# Mutating a minibinder against a PhnB-like domain-containing protein

Target, a PhnB-like domain-containing protein: MTDKIAICLWFDGVAEEAATFYTSLIPDSRVDAVHRTPADFPSGKQGDVLTVEFTLAGRAYLGLNGGPLFKFNEAISLQVYTEDQAESDRLTEALSAVPEAEQCGWVKDRYGLSWQITPRRLVQLLADPDPAKAQRVMQAMMEMKRIDIAAVEAAAESVA

Starting minibinder: MKGFKTQEAAEKYLRNVYLEKFPEIRKELYKAGYSSEDAGEILFALFSQYALEALEIKKEFSQ

In silico complex, binder last:
Amino acid sequence: MTDKIAICLWFDGVAEEAATFYTSLIPDSRVDAVHRTPADFPSGKQGDVLTVEFTLAGRAYLGLNGGPLFKFNEAISLQVYTEDQAESDRLTEALSAVPEAEQCGWVKDRYGLSWQITPRRLVQLLADPDPAKAQRVMQAMMEMKRIDIAAVEAAAESVA
Amino acid sequence: MKGFKTQEAAEKYLRNVYLEKFPEIRKELYKAGYSSEDAGEILFALFSQYALEALEIKKEFSQ
Repeated sequence: MTDKIAICLWFDGVAEEAATFYTSLIPDSRVDAVHRTPADFPSGKQGDVLTVEFTLAGRAYLGLNGGPLFKFNEAISLQVYTEDQAESDRLTEALSAVPEAEQCGWVKDRYGLSWQITPRRLVQLLADPDPAKAQRVMQAMMEMKRIDIAAVEAAAESVA
Repeated sequence: MKGFKTQEAAEKYLRNVYLEKFPEIRKELYKAGYSSEDAGEILFALFSQYALEALEIKKEFSQ
């Protein structure tokens, strides 16, 4: 690891699978190294994958096969800024594994990690100089699971 | 959202709280001199708070 800080993600035996999955979805991403344990330890047997070094969008991550003791929660999430609806749809369809956890672009993947799939256009619309437009955008997105860019744009331009 | 009898009542209260908060926060951001880009990021963070609290309401009323 050359980065001073890496984000360590705890998995129950599936760190390499998860890293391969994430790096296949996000640009400028790759699996950098897979480290196997030389001996038995509490979370696995000799020769098992212990850690996976990987890069997501140019940032260092470490996947740790720490066992079943800990699970992700919403206190950490990966916020992905998307450029259009096609990118948002692709990432939502690939990542969202828990339909009941979808809200305002939040999704939960099959490993329990939370993501925020955030169109850049939505952020711009919330900052529109016209406060009435921004308020209509806010009101429209509060009812959404996946952010629909065309619907929030229509809300911004509506006359009430 | 302890103290509400139905999911609908809790969700309506939550939406109203955030609908009141949004213009207040927006006003303070511009008063403090934030750029539109920075203001947009901060206002989106307010929606992340809303989104997670909305999901917690759904969990609490799931049986």

All structures and effects on binding described here were computed, and none was measured.

1. The first variant carried L19M, Y30M, S36V and L55A. Binder L19 had packed against target M138, Q139 and M142, Y30 had hydrogen-bonded to the target's A127 backbone, S36 had grazed A127, and L55 had rested on target A101 and Q103. The set was predicted to weaken binding. No reliable pose emerged, so the cause was unclear, although M30 could not have supplied the tyrosine's hydroxyl.

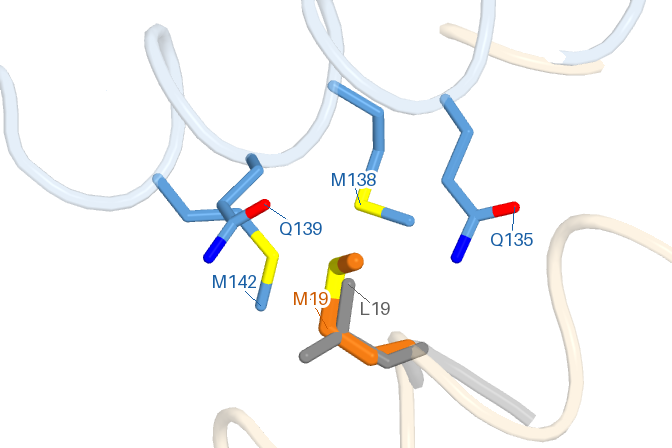
L19M beside target Q135, M138, Q139 and M142, with the old side chain gray, the new one orange and the target's residues blue. These views use one predicted model apiece and draw its polar contacts as dashes; only those that persist from model to model count as bonds in the text.

2. Next came L19I, L43Y, F47Y and Y50F. Binder L43 had touched target L126, F47 had lain against target M141 and M142, and Y50 had met target C104 and hydrogen-bonded to the M142 backbone. These mutations were predicted to destabilize the complex. Y47 gained a hydrogen bond to the C104 backbone, but F50 lost the one to M142, and I19 let go of target Q135 and M138. Binder Y30 and E41 also lost hydrogen bonds, suggesting a widely disturbed fit.

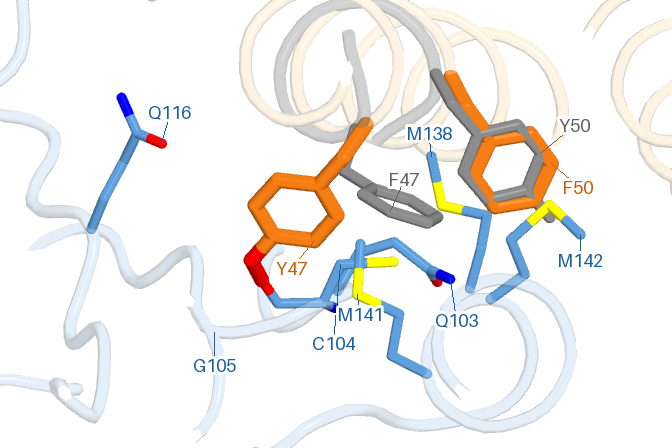
F47Y and Y50F with target C104, M138, M141 and M142.

3. L19K, F47I, A51L and K59R changed the binder's two contacts with the methionine patch at L19 and F47, an alanine against target C104, and a lysine paired with target E74. Binding was predicted to weaken sharply, and the variant could not be placed with confidence. A charge among the methionines or crowding at position 51 may have contributed.

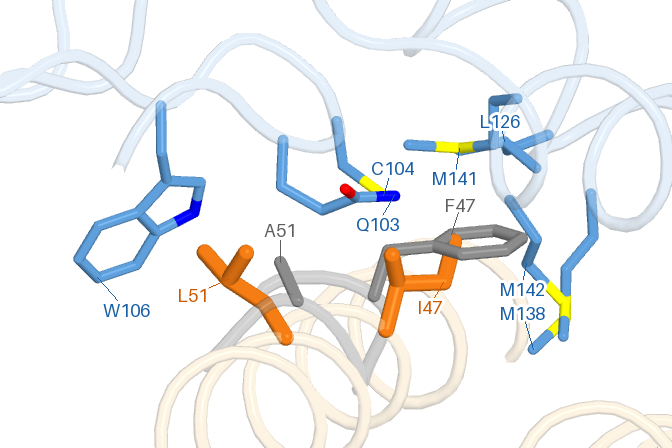
F47I and A51L near target C104, W106, M141 and M142.

4. L19I and K59R returned with F22Y and G40T. Binder F22 had nestled among target L126, A134, Q135 and M138, while G40 had skimmed target V123 and A127. The prediction was a strongly destabilized complex, with no dependable pose. Possibly the largely nonpolar site around F22 had no use for a hydroxyl, or threonine did not fit where glycine had.

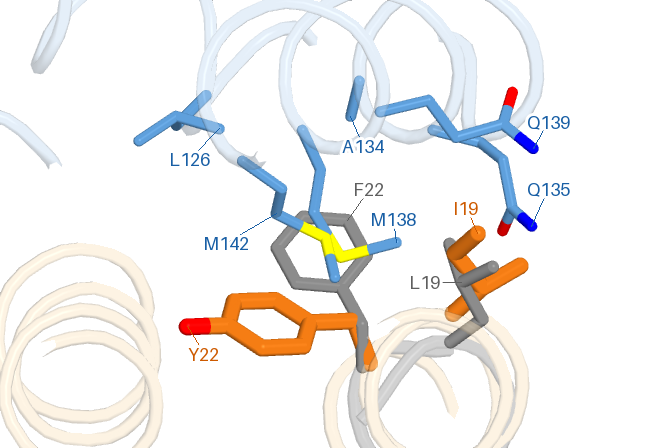
L19I and F22Y with target L126, A134, Q135 and M138.

5. G40V, L43Q, S48V and L52V all fell in the binder's second helix. S48 had hydrogen-bonded to target Q116 and touched target W106, and L52 had packed on W106 and target E74. This variant was predicted to weaken binding greatly and gave no trustworthy pose. Valine cannot replace the serine's hydrogen bond, and so many β-branched residues may have strained the helix.

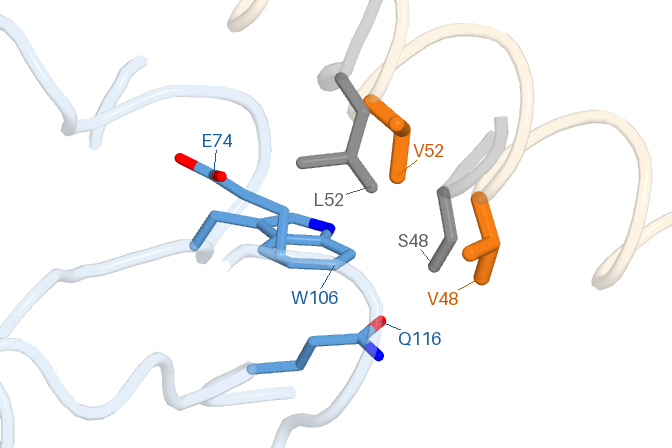
S48V and L52V beside target E74, W106 and Q116.

6. S36P and L46F altered binder residues that had done little at the interface: S36 brushed target A127, and L46 had no lasting contact. The pair was predicted to stabilize the complex and became the working design. P36 remained peripheral, while F46 reached target M138. Aromatic rings pack well against methionine, a plausible source of the gain, though proline might also have steadied the start of the second helix.

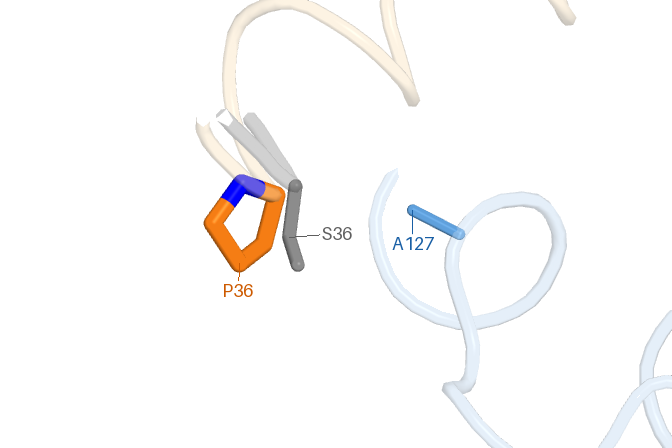
S36P next to target A127.

7. The next variant combined R15K, F44M, Y50F and E56Q. Binder R15 had touched target M142 and paired with target E143, and F44 had lain among target Q79, T118, L122, L126 and M141. Y50 still bonded to the M142 backbone, and E56 had no steady partner. Together the mutations were predicted to strengthen binding, and all were carried forward. K15 kept the salt bridge, M44 kept T118, L122 and L126, and F50 packed as before without the hydrogen bond. Binder F47 newly reached target I147, so perhaps the flexible methionine let the helix settle.

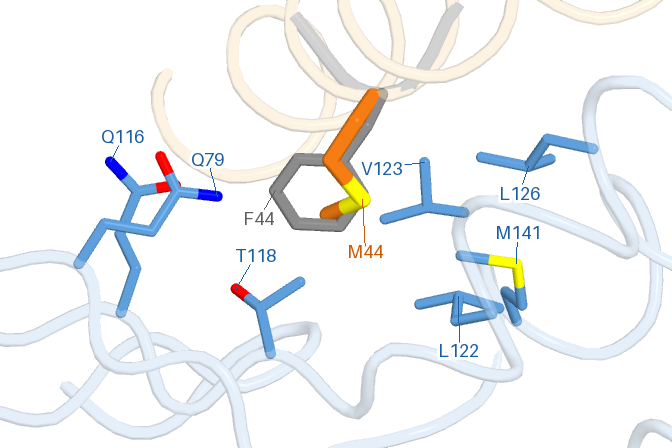
F44M among target Q79, T118, L122, L126 and M141.

8. L43Y, F50Y and K58V replaced binder residues that had touched, respectively, target L126 and A127, target C104 and M142, and, through a hydrogen bond, target Q103. A large loss of stability was predicted for the complex. Y50 recovered its backbone hydrogen bond, but V58 lost Q103. Binder F22 also left L126 and Y30 lost its bond to A127, as though the bulkier Y43 had displaced its neighbors.

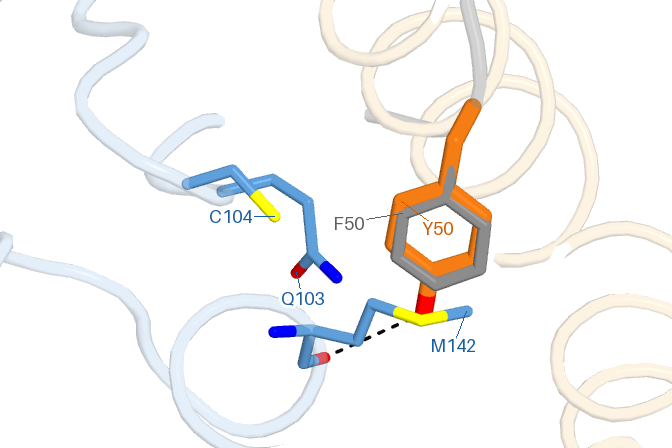
F50Y with target Q103, C104 and M142.

9. E8K, P23G, F47A and S48N followed. Binder E8 had made no regular contact, P23 had grazed target Q135, F47 had spanned target C104, M138, M141, M142 and I147, and S48 had bonded to target Q116. The variant was predicted to weaken binding. A47 retained only M138 and M141, while N48 hydrogen-bonded to both Q116 and target W106. Lost packing or a glycine loosening the first helix could have been responsible, but neither was tested alone.

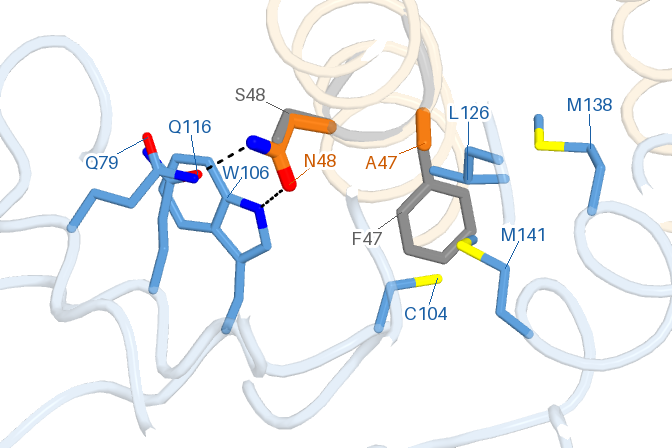
F47A and S48N near target W106, Q116, M138 and M141.

10. L19A, F46M and L55F changed the binder's contacts with target Q139 and M142, with target M138, and with target A101 and Q103, respectively. They were predicted to destabilize the complex severely. A19 kept only its backbone hydrogen bond to target Q135, and M46 made no steady contact. F55 shifted toward target E74 and E100, and binder K59 lost its salt bridge to E74. Uncovering the methionines seemed a likely cost.

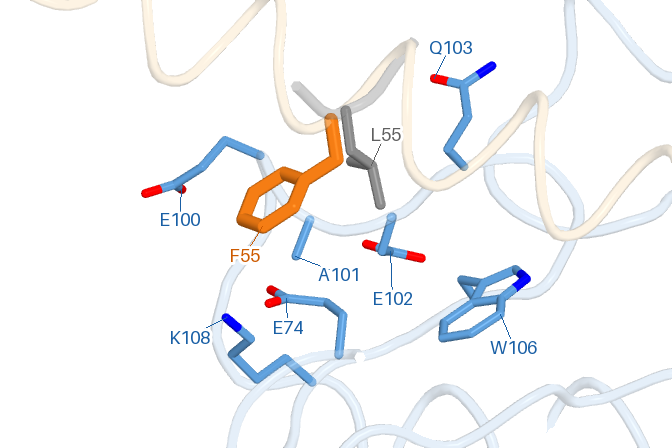
L55F with target E74, E100, A101 and Q103.

11. R26H came with S48V and F50L. Binder R26 had hydrogen-bonded to the backbone of target L126 and D128, S48 had bonded to target Q116, and F50 had covered target C104 and M142. Predicted binding was much weaker, and the pose was uncertain. Histidine was probably too short to reach the carbonyls that arginine had held, and valine again removed the hydroxyl at 48.

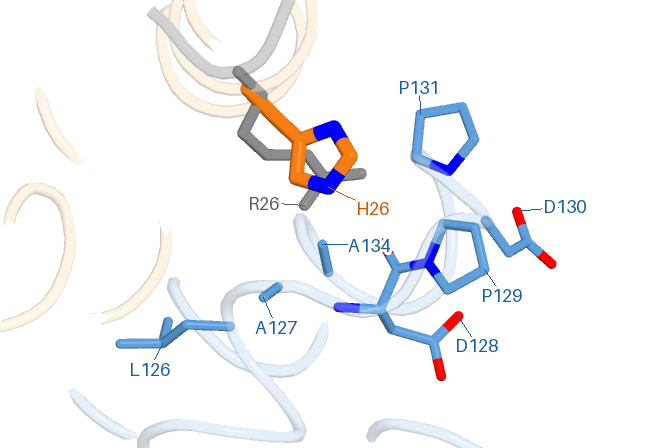
R26H, overlaid on the earlier design's pose, near target L126, D128 and A134.

12. Y18N and L43V both shortened binder side chains. Y18 had only skirted target M138 and M142, whereas L43 had packed on target L126 and A127. The pair was predicted to weaken binding greatly, with no convincing pose. Valine may have filled the space poorly, or Y18 may have supported the binder's own fold.

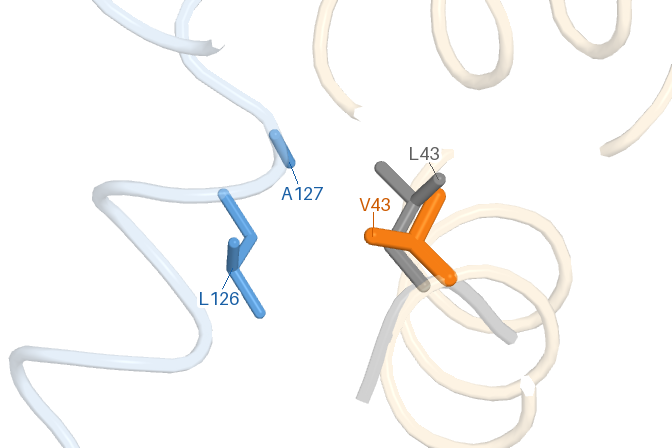
L43V, overlaid on the earlier design's pose, beside target L126 and A127.

13. K15W, F22K and R26M lay along the binder's first helix, at the salt bridge to target E143, the ring against target L126 and M138, and the arginine bonded to the target backbone. The complex was predicted to be strongly destabilized, and no pose could be trusted. Charge had been removed from polar sites and added to a nonpolar one, a likely mismatch.

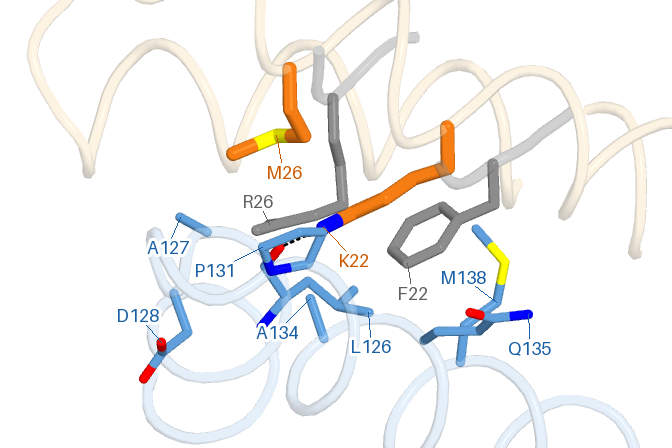
R26M and F22K with target L126, D128, A134 and M138.

14. F47A reappeared, now with G3T and A54M. Binder G3 had sat in a loop without steady target contact, F47 had made its broad contact around target M141, and A54 had touched target Q103. The variant was predicted to strengthen binding and became the working design. A47 touched only M141, M54 stayed on Q103, T3 gained no partner, and binder K59 lost its salt bridge to target E74. The contacts did not explain the gain, but the ring at 47 was evidently dispensable here, which put more suspicion on its companions in variant 9.

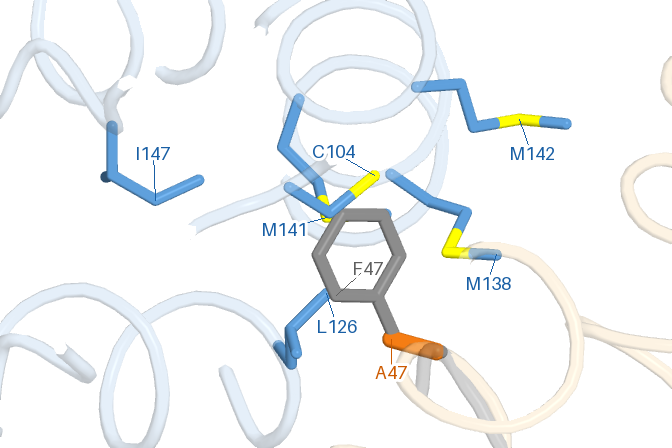
F47A among target C104, M138, M141, M142 and I147.

15. K15R, F22I and Y30E revisited the binder's salt bridge to target E143, its ring against target L126, and its hydrogen bond to the target's A127 backbone. These were predicted to weaken binding substantially. R15 preserved the salt bridge, but I22 no longer reached L126 and E30 lost the hydrogen bond. Binder R26 shifted and F46 left target M138, suggesting that the aromatic residues had helped seat this region.

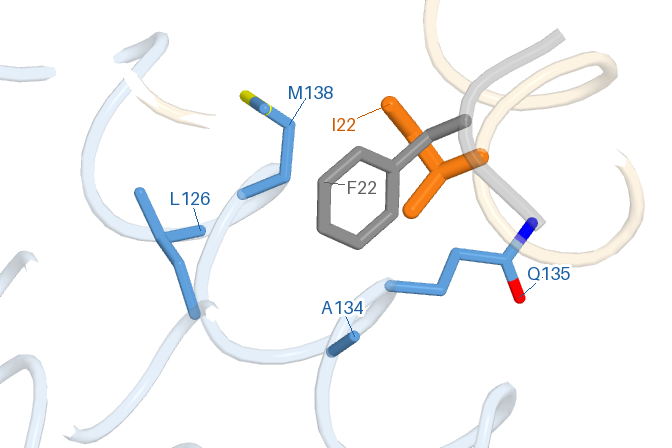
F22I with target L126, A134, Q135 and M138.

16. P36A and K58R changed the binder's glancing contact with target A127 and its hydrogen bond to target Q103. Predicted binding was essentially unchanged, and the working design was kept. R58 held Q103 and added hydrogen bonds to the backbone of target E100 and E102, while binder K59 regained target E74. Unless the two mutations offset each other, these polar contacts added little and the proline was not essential.

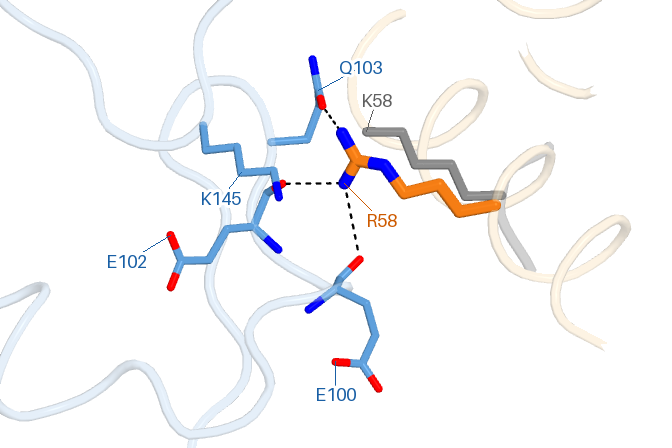
K58R near target E100, E102 and Q103.

17. L19H, G40R and L52M replaced binder residues lying against target M138, Q139 and M142, close to target V123 and A127, and on target E74 and W106, respectively. The prediction was a greatly destabilized complex. H19 hydrogen-bonded to target Q135 but abandoned the methionines, R40 packed on target V123, Q124 and A127, and M52 kept the leucine's partners. Binder E41 lost its bond to target Y81. The new contacts apparently could not replace the nonpolar packing at 19, and R40 may have wedged the helix outward.

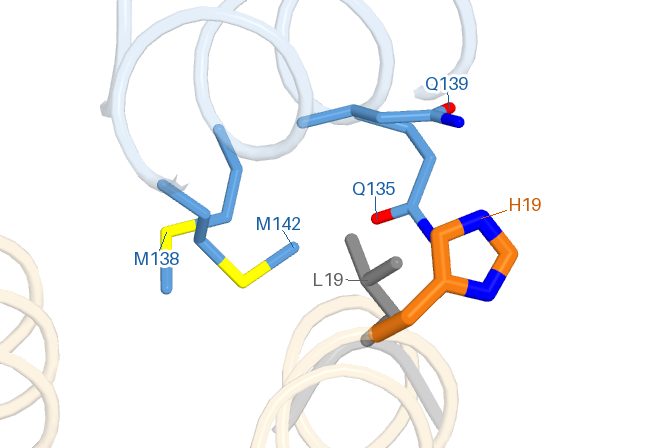
L19H with target Q135, M138, Q139 and M142.

18. L19F, R26F and L43F, together with K58R, put rings where the binder had met the target's methionines, its D128 backbone and its L126 side chain. Binding was predicted to weaken sharply, and no reliable pose was found. Because K58R had been tolerated in variant 16, the phenylalanines were the likelier cause: F26 could not make arginine's hydrogen bonds, and the others may have been too bulky.

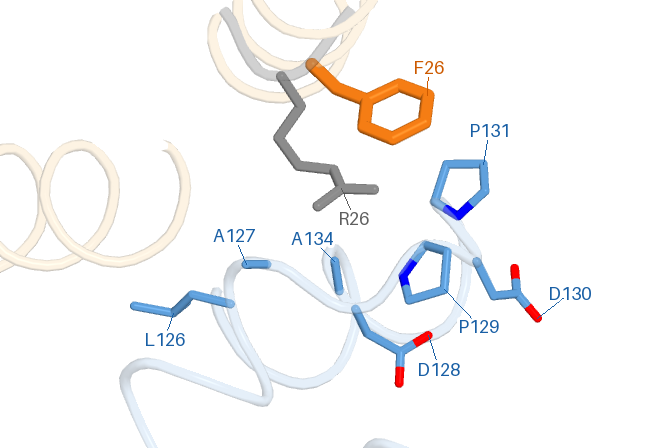
R26F, overlaid on the earlier design's pose, near target L126, D128 and A134.

The best design was variant 14, carrying G3T, R15K, S36P, F44M, L46F, F47A, Y50F, A54M and E56Q. It had a confidently modelled interface and was predicted to bind far more strongly than the starting design.

Final minibinder: MKTFKTQEAAEKYLKNVYLEKFPEIRKELYKAGYSPEDAGEILMAFASQFALEMLQIKKEFSQ

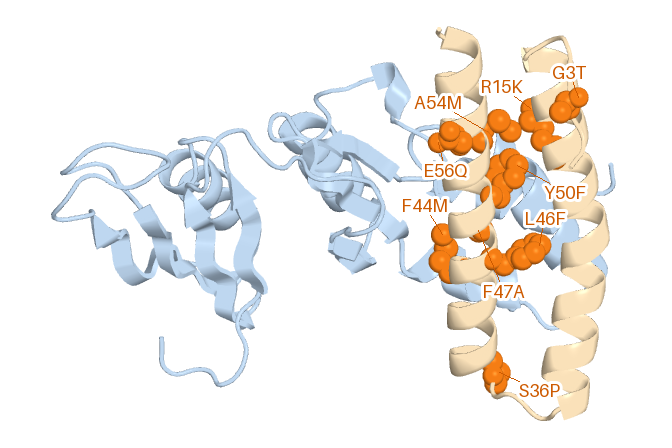
The final complex, with the target pale blue, the binder pale orange and the side chains that differ from the start as orange spheres.

The predictions favored well-fitted nonpolar side chains over target L122, L126, M138, M141 and M142. In the binder, that meant leucine at 19 and 43, phenylalanine at 22, 46 and 50, and methionine at 44, with alanine sufficient at 47. Glycine at 40 and alanine at 51 suited close approaches to the target, while L52 covered target W106 and L55 lay on target A101 and Q103.

Around that core, the favored polar residues were binder R26 and Y30 against the backbone of target L126 to D128, S48 at target Q116, and E41 at target Y81. A basic residue at 15 paired with target E143, and either lysine or arginine at 58 served target Q103.

The predictions argued against replacing binder L19, F22, R26 or L43, enlarging G40, or putting valine at 48, and extra hydrogen bonds did not reliably help. Since every variant combined mutations, these preferences remain inferences from groups of changes.